User: The target is a BON domain-containing protein from Rhizobium, and the binder is an 84-residue minibinder.

Target sequence: MVFKPGTFFGEQPEIEVEFKNHAKLEEDIANALAVAGGIDAADVNVTVDGAGVVLSGSVATQEEIARATAVAEAISGTHPVRNDIAIG

Starting design: SASRMRLKRKIRKNIGALLEVLESDDYSPEERKEEVKRLLNQIVQDGIKLNASLAHAFRKEADAVDLKELPRVLRAFLAKVEAQ

Backbone model:
């Protein structure tokens, strides 16, 4: 086991960096959805956590669900994208 | 547009909810911290869809002030949103 000096400085800095990275990824995906065209993204919500990206809320058509998913996947990096969008 | 009006309505609602969280005595410090983070993230996401430059400026200021000053920042942002 490698002794890591970072454990003495706590888990807080690592947790805060991860939280900021998740918020940044949420914002980047939200911006991409807003500018993509072919999607009314006003009621699409983006949530990023340790398990990945979740798209939720509603759109008018199945094509918009597919488009929103593709946009998010293009940005998500290694985070899997889960599609929980309803036709509203 | 209809999307623009829905975004404004959502932002207005969520700013109101966040002001209530900040002013209420009903939250533990940890509960307040979590609700503030959740509501700020929602407000910023909707703001980005409405006007990304305005929303990014809001996020930067909101992250920089303490909770005591956050109501002032929220009310200023809401005024800018309503003008969109």
């Amino acid at each position: 086991m490698v002794f890591k000096p970072g454990t003495f400085f706590g888990e807080q800095p690592e947790i805060e960096v991860e939280f900021k990275n998740h918020a940044k990824l949420e914002e980047d995906i939200a911006n991409a959805l807003a500018v993509a065209g072919g999607i009314d993204a006003a009621d699409v919500n983006v949530t990023v956590d340790g398990a990945g990206v979740v798209l939720s809320g509603s759109v008018a058509t199945q094509e918009e669900i597919a488009r929103a998913t593709a946009v998010a996947e293009a940005i998500s990096g290694t985070h899997p994208v889960r599609n929980d969008i309803a036709i509203g | 547009s209809a999307s623009r009006m829905r975004l404004k309505r959502k932002i207005r609602k969520n700013i109101g909810a966040l002001l209530e969280v900040l002013e209420s005595d009903d939250y533990s410090p940890e509960e307040r911290k979590e609700e503030v983070k959740r509501l700020l993230n929602q407000i910023v996401q909707d703001g980005i869809k409405l006007n990304a430059s305005l929303a990014h400026a809001f996020r930067k200021e909101a992250d920089a002030v303490d909770l005591k000053e956050l109501p002032r920042v929220l009310r200023a942002f809401l005024a800018k949103v309503e003008a969109q």

How does this design sit on the target?

Reply: It uses three helices. On helix 1, S3 hydrogen-bonds to target D40, R6 forms salt bridges with target D40 and D43, L7 rests against target A42, and K10 engages target D43 and the A42 backbone.

On helix 2, K37 lies against target F19, V44 against target E27, and I48 against target E27 and N31. Binder Q45 touches target A30 and V46 and hydrogen-bonds to the latter's backbone. Binder K49 touches target A34 and A41 and hydrogen-bonds to the target backbone at A41 and V44. On helix 3, R59 pairs with target E27.

All structures and binding effects here come from computation, not measurement.

User: Would K37R+H56F+D66S be expected to raise or lower binding?

Reply: Raise it, most likely. R37 keeps the contact with target F19 and adds a salt bridge to target E16, as does binder K33. Where H56 grazed target E27, F56 rests against target N31. Loop position 66 makes no lasting contact either way, and binder K49 loses its packing against target A41. The added charge pairs and aromatic packing may both help, but neither is isolated. This candidate becomes the parent sequence, on which further mutations are made.

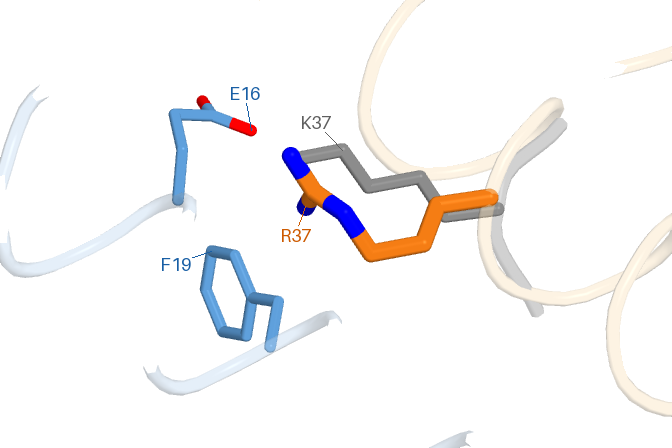
K37R beside target E16 and F19, with the old side chain gray, the new one orange and target residues blue. These views use one predicted model apiece and draw its polar contacts as dashes; the text follows the consensus of the predictions, so the two can differ.

User: Quick check on S3D+V44H+Q45V: gain, loss, or wash?

Reply: A large predicted loss, with no reliable placement of the binder. Aspartate at position 3 would face the like charge of target D40, histidine adds bulk beside target E27, and valine cannot reproduce Q45's hydrogen bond to target V46. Any of these could be responsible.

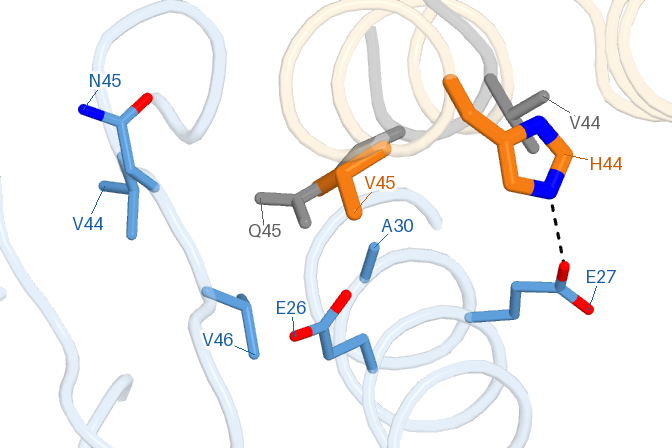
Q45V and V44H with target E27, A30 and V46.

User: Could Q45Y+R59T weaken the interaction?

Reply: Yes, it is predicted to weaken it greatly. No trustworthy complex emerges. Tyrosine may be too bulky for Q45's place by target A30 and V46, while threonine lacks the charge that pairs R59 with target E27.

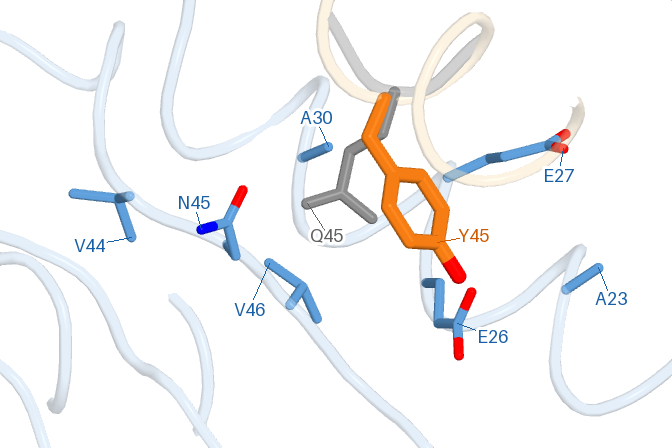
Q45Y laid onto the parent's pose, near target E26, A30 and V46.

User: Relative to the parent sequence, should R37L+F56R raise or lower binding?

Reply: Neither; predicted binding stays about the same. The binder shifts, and L37 still lies against target F19, but the salt bridges to target E16 disappear. Position 56 trades packing against target N31 for a salt bridge to target D28, which may compensate. The parent sequence stays.

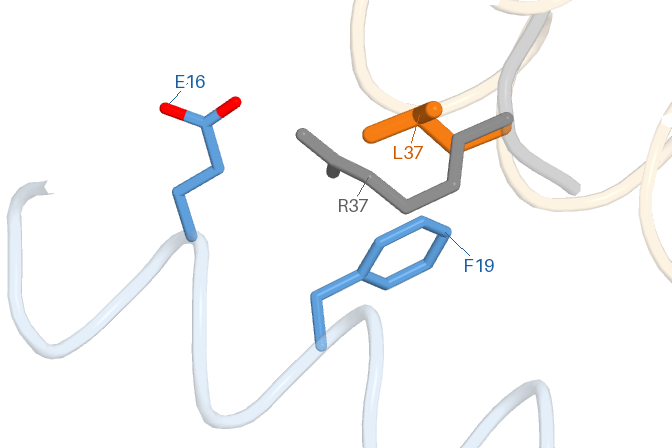
R37L beside target E16 and F19.

User: Is R37K+I48V a gain, a loss, or a wash?

Reply: A predicted wash, so neither mutation is kept. K37 holds target F19 but releases target E16. Where I48 touched target E27, A30 and N31, the smaller valine reaches only the last, while binder K49 picks up target A30. Both conservative substitutions seem to preserve enough packing.

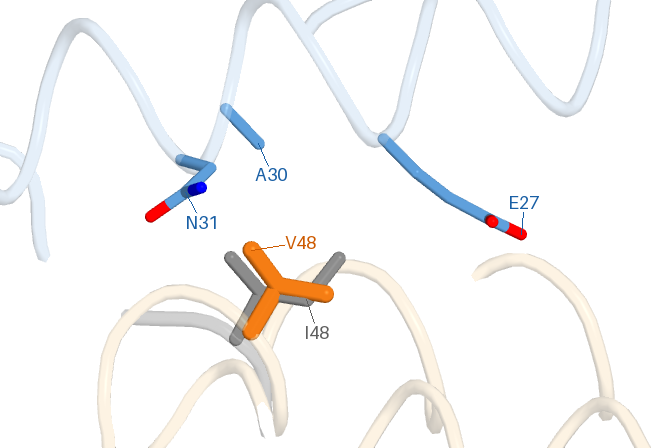
I48V facing target E27, A30 and N31.

User: Might L7S+K33L weaken binding?

Reply: Yes, the predicted drop is large. Serine only skims target A42, where leucine sat, and position 33 exchanges its salt bridge to target E16 for contact with target F3. The binder moves: its K49 gains a hydrogen bond to the target A42 backbone, but its Q45 leaves target A30. Losing L7's nonpolar bulk is one plausible cause.

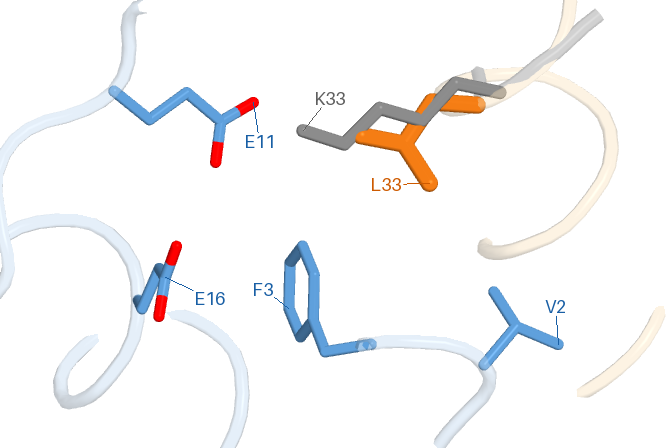
K33L with target V2, F3, E11 and E16.

User: Which way would S3E+Q45M be expected to move binding?

Reply: Far down, most likely, and the binder's position becomes uncertain. Glutamate replaces a hydrogen-bond partner of target D40 with a potentially repulsive charge. Methionine approximates glutamine's size but lacks the amide that bonds to the target V46 backbone.

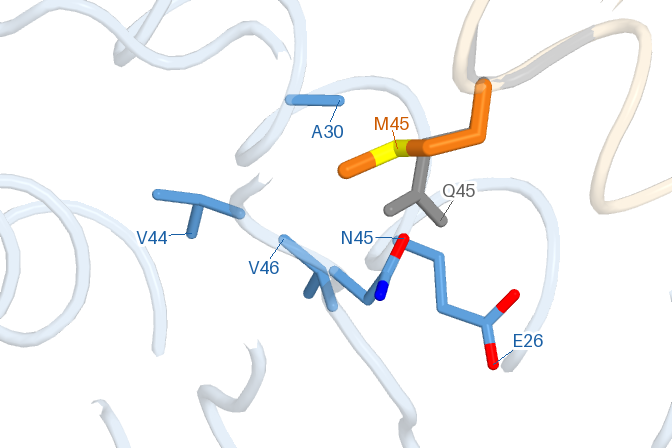
Q45M overlaid on the parent's pose, with target A30, N45 and V46.

User: And L7H+V44F: gain, loss, or wash?

Reply: A heavy loss in the prediction, without a dependable binding arrangement. Histidine puts a polar ring where leucine met target A42, and phenylalanine may crowd target E27, which binder V44 already reaches. Their effects cannot be separated.

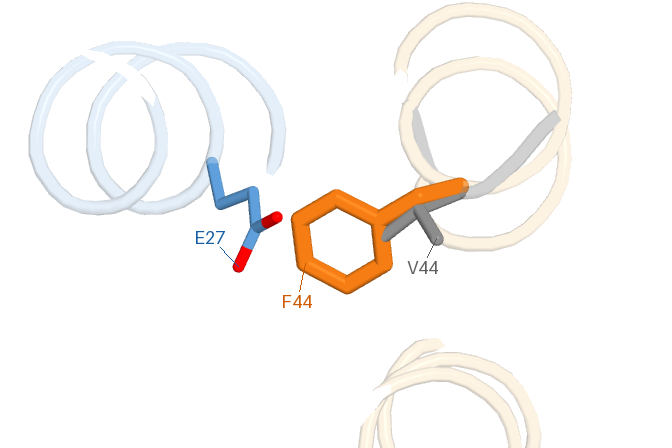
V44F placed on the parent's pose beside target E27.

User: Could R6F+K10R weaken the interaction?

Reply: Yes, it is expected to weaken it severely, and no convincing pose is found. Phenylalanine cannot replace R6's salt bridges to target D40 and D43. K10R retains the charge, although its broader tip might fit less well against target D43 and the A42 backbone.

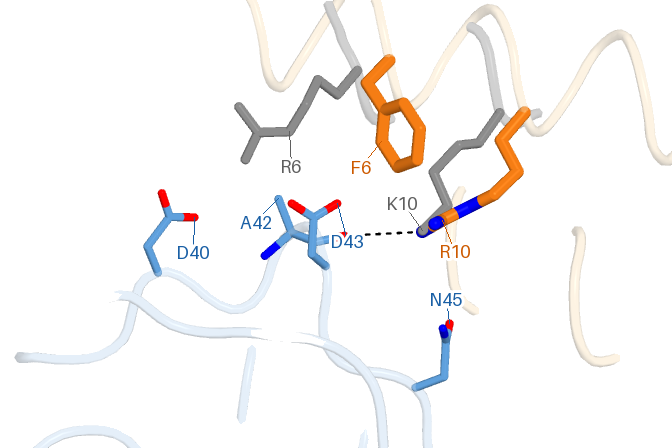
K10R and R6F near target D40, A42 and D43.

User: Would L67Y+K68E raise or lower predicted binding?

Reply: Raise it, and this becomes the parent sequence. Neither loop position holds a steady contact with the target before or after, so the contacts do not explain the gain. In this new parent's model, binder K33 and R37 no longer pair with target E16, and binder F56 makes only light contact.

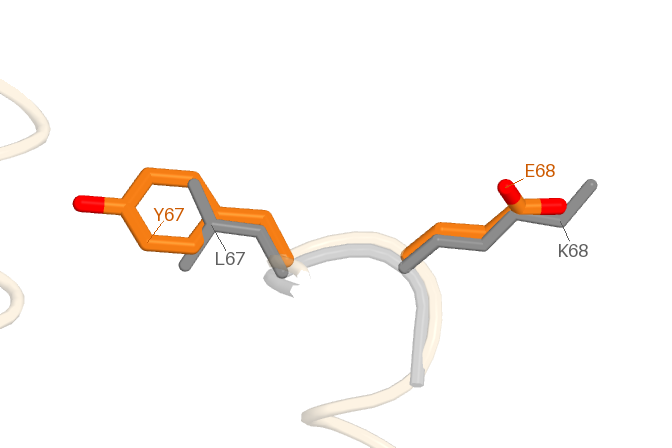
L67Y and K68E, with no target residue near enough to draw.

User: Quick check on K33A+R37A: gain, loss, or wash?

Reply: A large computed loss. K33 only brushed target E11, whereas R37 lay against target F19. Neither alanine keeps a contact, and binder I48 loses target A30. Lysine, arginine and leucine at position 37 can all reach that aromatic ring, suggesting that alanine is too short.

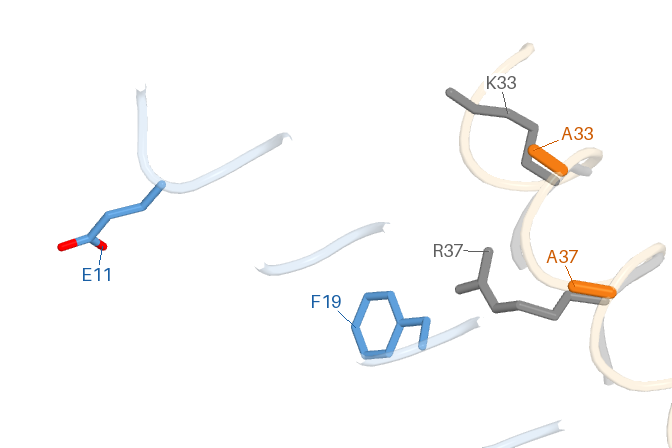
R37A and K33A with target E11 and F19.

User: Is S3A+R6N liable to weaken binding?

Reply: Yes, sharply, according to the prediction, which cannot place the binder reliably. Alanine removes the hydroxyl that bonds to target D40, and the shorter, neutral asparagine cannot form R6's salt bridges to target D40 and D43. Together they probably loosen the hold on this acidic loop.

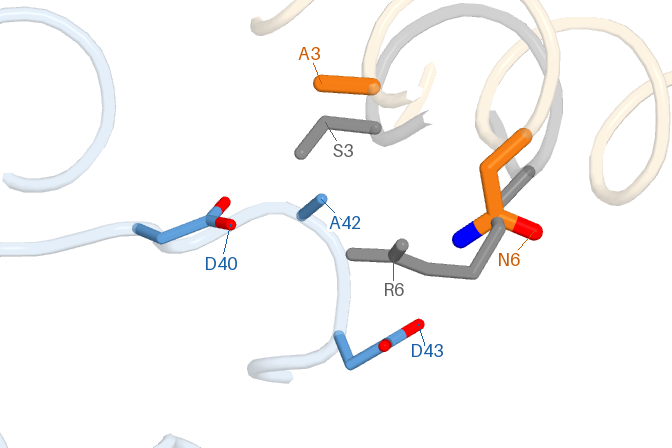
R6N and S3A beside target D40, A42 and D43.

User: Should binding rise or fall with R37K+Q45M?

Reply: It is predicted to fall steeply, leaving the pose unresolved. Lysine has reached target F19 in earlier designs, so suspicion falls mainly on Q45M and the missing hydrogen bond to target V46. That fits the other Q45 replacements, though each comes with additional mutations.

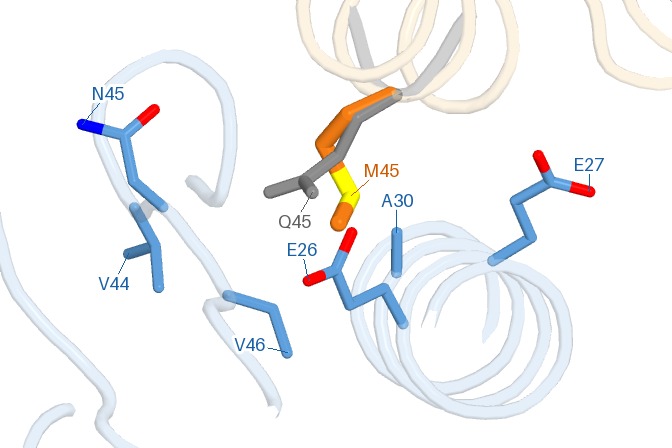
Q45M superimposed on the parent's pose, near target E27, A30 and V46.

User: What about V44E+I48K: gain, loss, or wash?

Reply: A major predicted loss. Both positions lose their packing on the target helix around E27, and the binder shifts. Its S1 and S3 find target A34, and S3 also bonds to the target I39 backbone, but the hydrogen bonds to target D40 and A42 and the packing against target F19 are lost. Despite its polar residues, this helix face seems to prefer nonpolar partners at these positions.

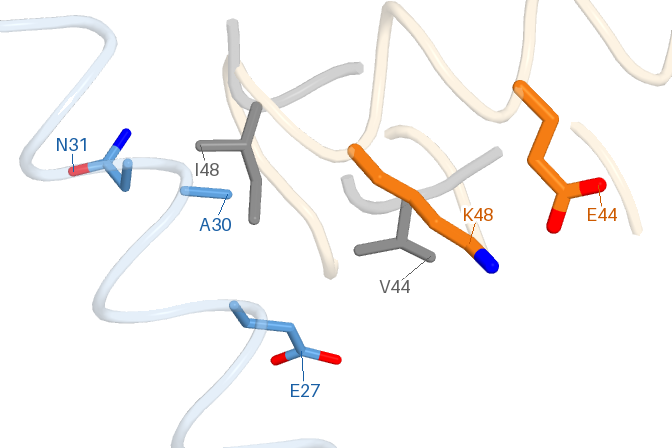
I48K and V44E with target E27, A30 and N31.

User: Could N41H+F56Q weaken the interaction?

Reply: Yes, modelled binding is far weaker. N41 grazed target A23 and E26, and H41 now hydrogen-bonds to the latter. Q56 skims target E27 but gives up F56's light touch on target N31. Binder K49 and R59 gain packing against target A30 and E27 respectively, while binder R37 leaves target F19. That departure may matter, but the contacts do not clearly explain so large a drop.

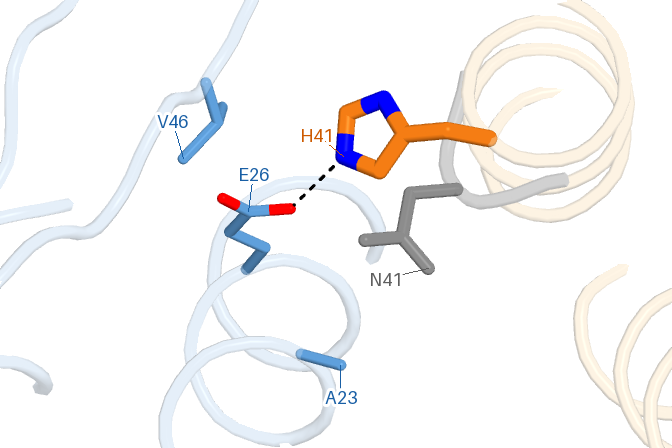
N41H near target A23, E26 and V46.

User: Would N41S+Q42M be expected to raise or lower binding?

Reply: Lower it, most likely by a lot. S41 gains a hydrogen bond to target E26, while M42 loses the one Q42 made to target N45. The bond to that target strand may be the more valuable, or position 41 may need asparagine. An added hydrogen bond does not guarantee a better design.

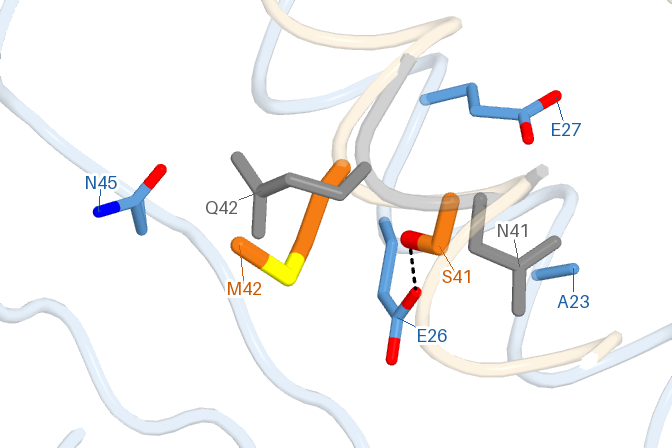
N41S and Q42M with target A23, E26 and N45.

User: Is K33A+A55G a gain, a loss, or a wash?

Reply: A predicted gain, and both mutations join the parent sequence. A33 gives up a faint contact with target E11, and position 55 has no stable contact either way. Elsewhere, binder A62 forms a backbone hydrogen bond to target K4, binder Y67 settles against that same lysine, and binder R59 adds packing against target E27, although binder I48 loses target A30. The benefit may be indirect, through adjustment of helix 3 and the following loop. It also points to R37A as the likelier problem in K33A+R37A.

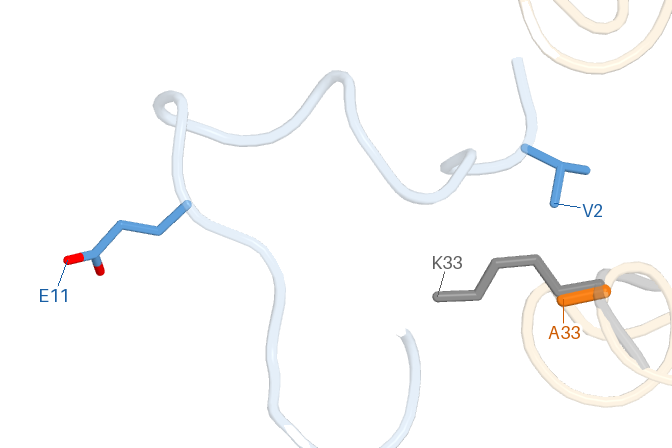
K33A near target V2 and E11.

User: Might K49N+A62V weaken binding?

Reply: Yes, it is predicted to weaken it greatly, with no credible pose. Asparagine is probably too short to lie along target A34 and reach the target backbone at A41 and V44 as K49 does. Valine could in principle keep A62's backbone bond to target K4, but its branching may disturb the local fit.

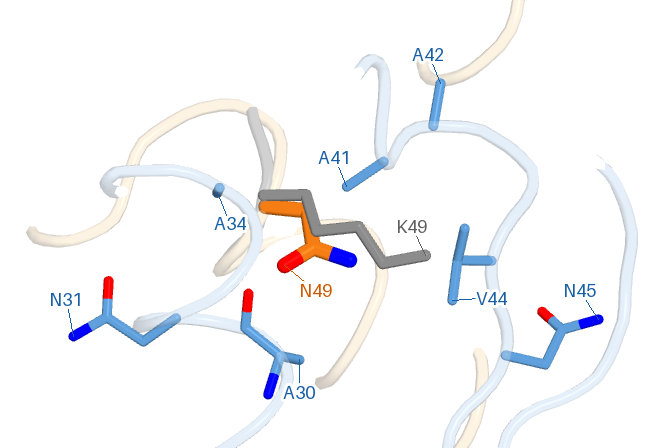
K49N laid onto the parent's pose, near target A34, A41 and V44.

User: Which design comes out best overall?

Reply: The one carrying K33A+K37R+A55G+H56F+D66S+L67Y+K68E.

Final design: SASRMRLKRKIRKNIGALLEVLESDDYSPEERAEEVRRLLNQIVQDGIKLNASLGFAFRKEADAVSYEELPRVLRAFLAKVEAQ

Its predicted binding is far better than the starting design's, and its interface is modelled with confidence. The original core remains, with binder F56 against target N31. The target's N-terminal segment is also engaged: binder R32 and Y67 touch target V2, while binder A62, V65 and Y67 meet target K4.

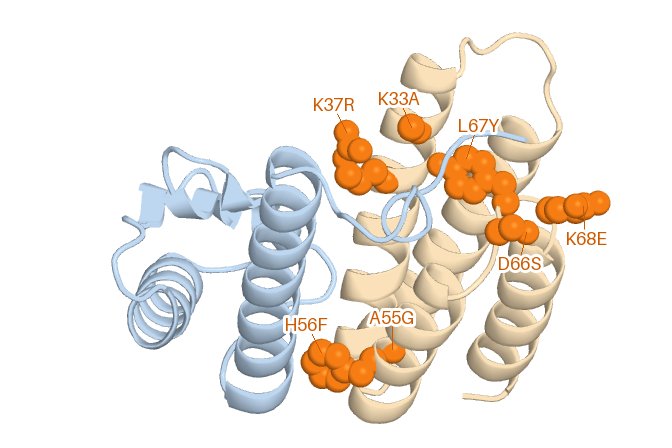
The final complex, with the target pale blue, the binder pale orange and side chains that differ from the start as orange spheres.

User: So what does this target want from a binder?

Reply: Since the mutations come in groups, individual preferences are inferences. For the target's D40 to D43 loop, the predictions favor a small hydrogen-bonding residue at binder position 3, positive R6 and K10, and nonpolar L7. On helix 2, they favor aliphatic side chains at 44 and 48, glutamines at 42 and 45 to bond with the target strand, a long lysine at 49 to reach the target backbone, and enough length at 37 to meet target F19. Binder R59 complements target E27, and contacts with target V2 and K4 appear to be a useful extension. Salt bridges to target E16 seem dispensable.

The predictions argue against placing acids beside target D40, removing the charge at binder position 6, cutting 37 to alanine, putting rings at 44 or charges at 44 and 48, and replacing the side chains at 45 and 49 that hold the target's backbone.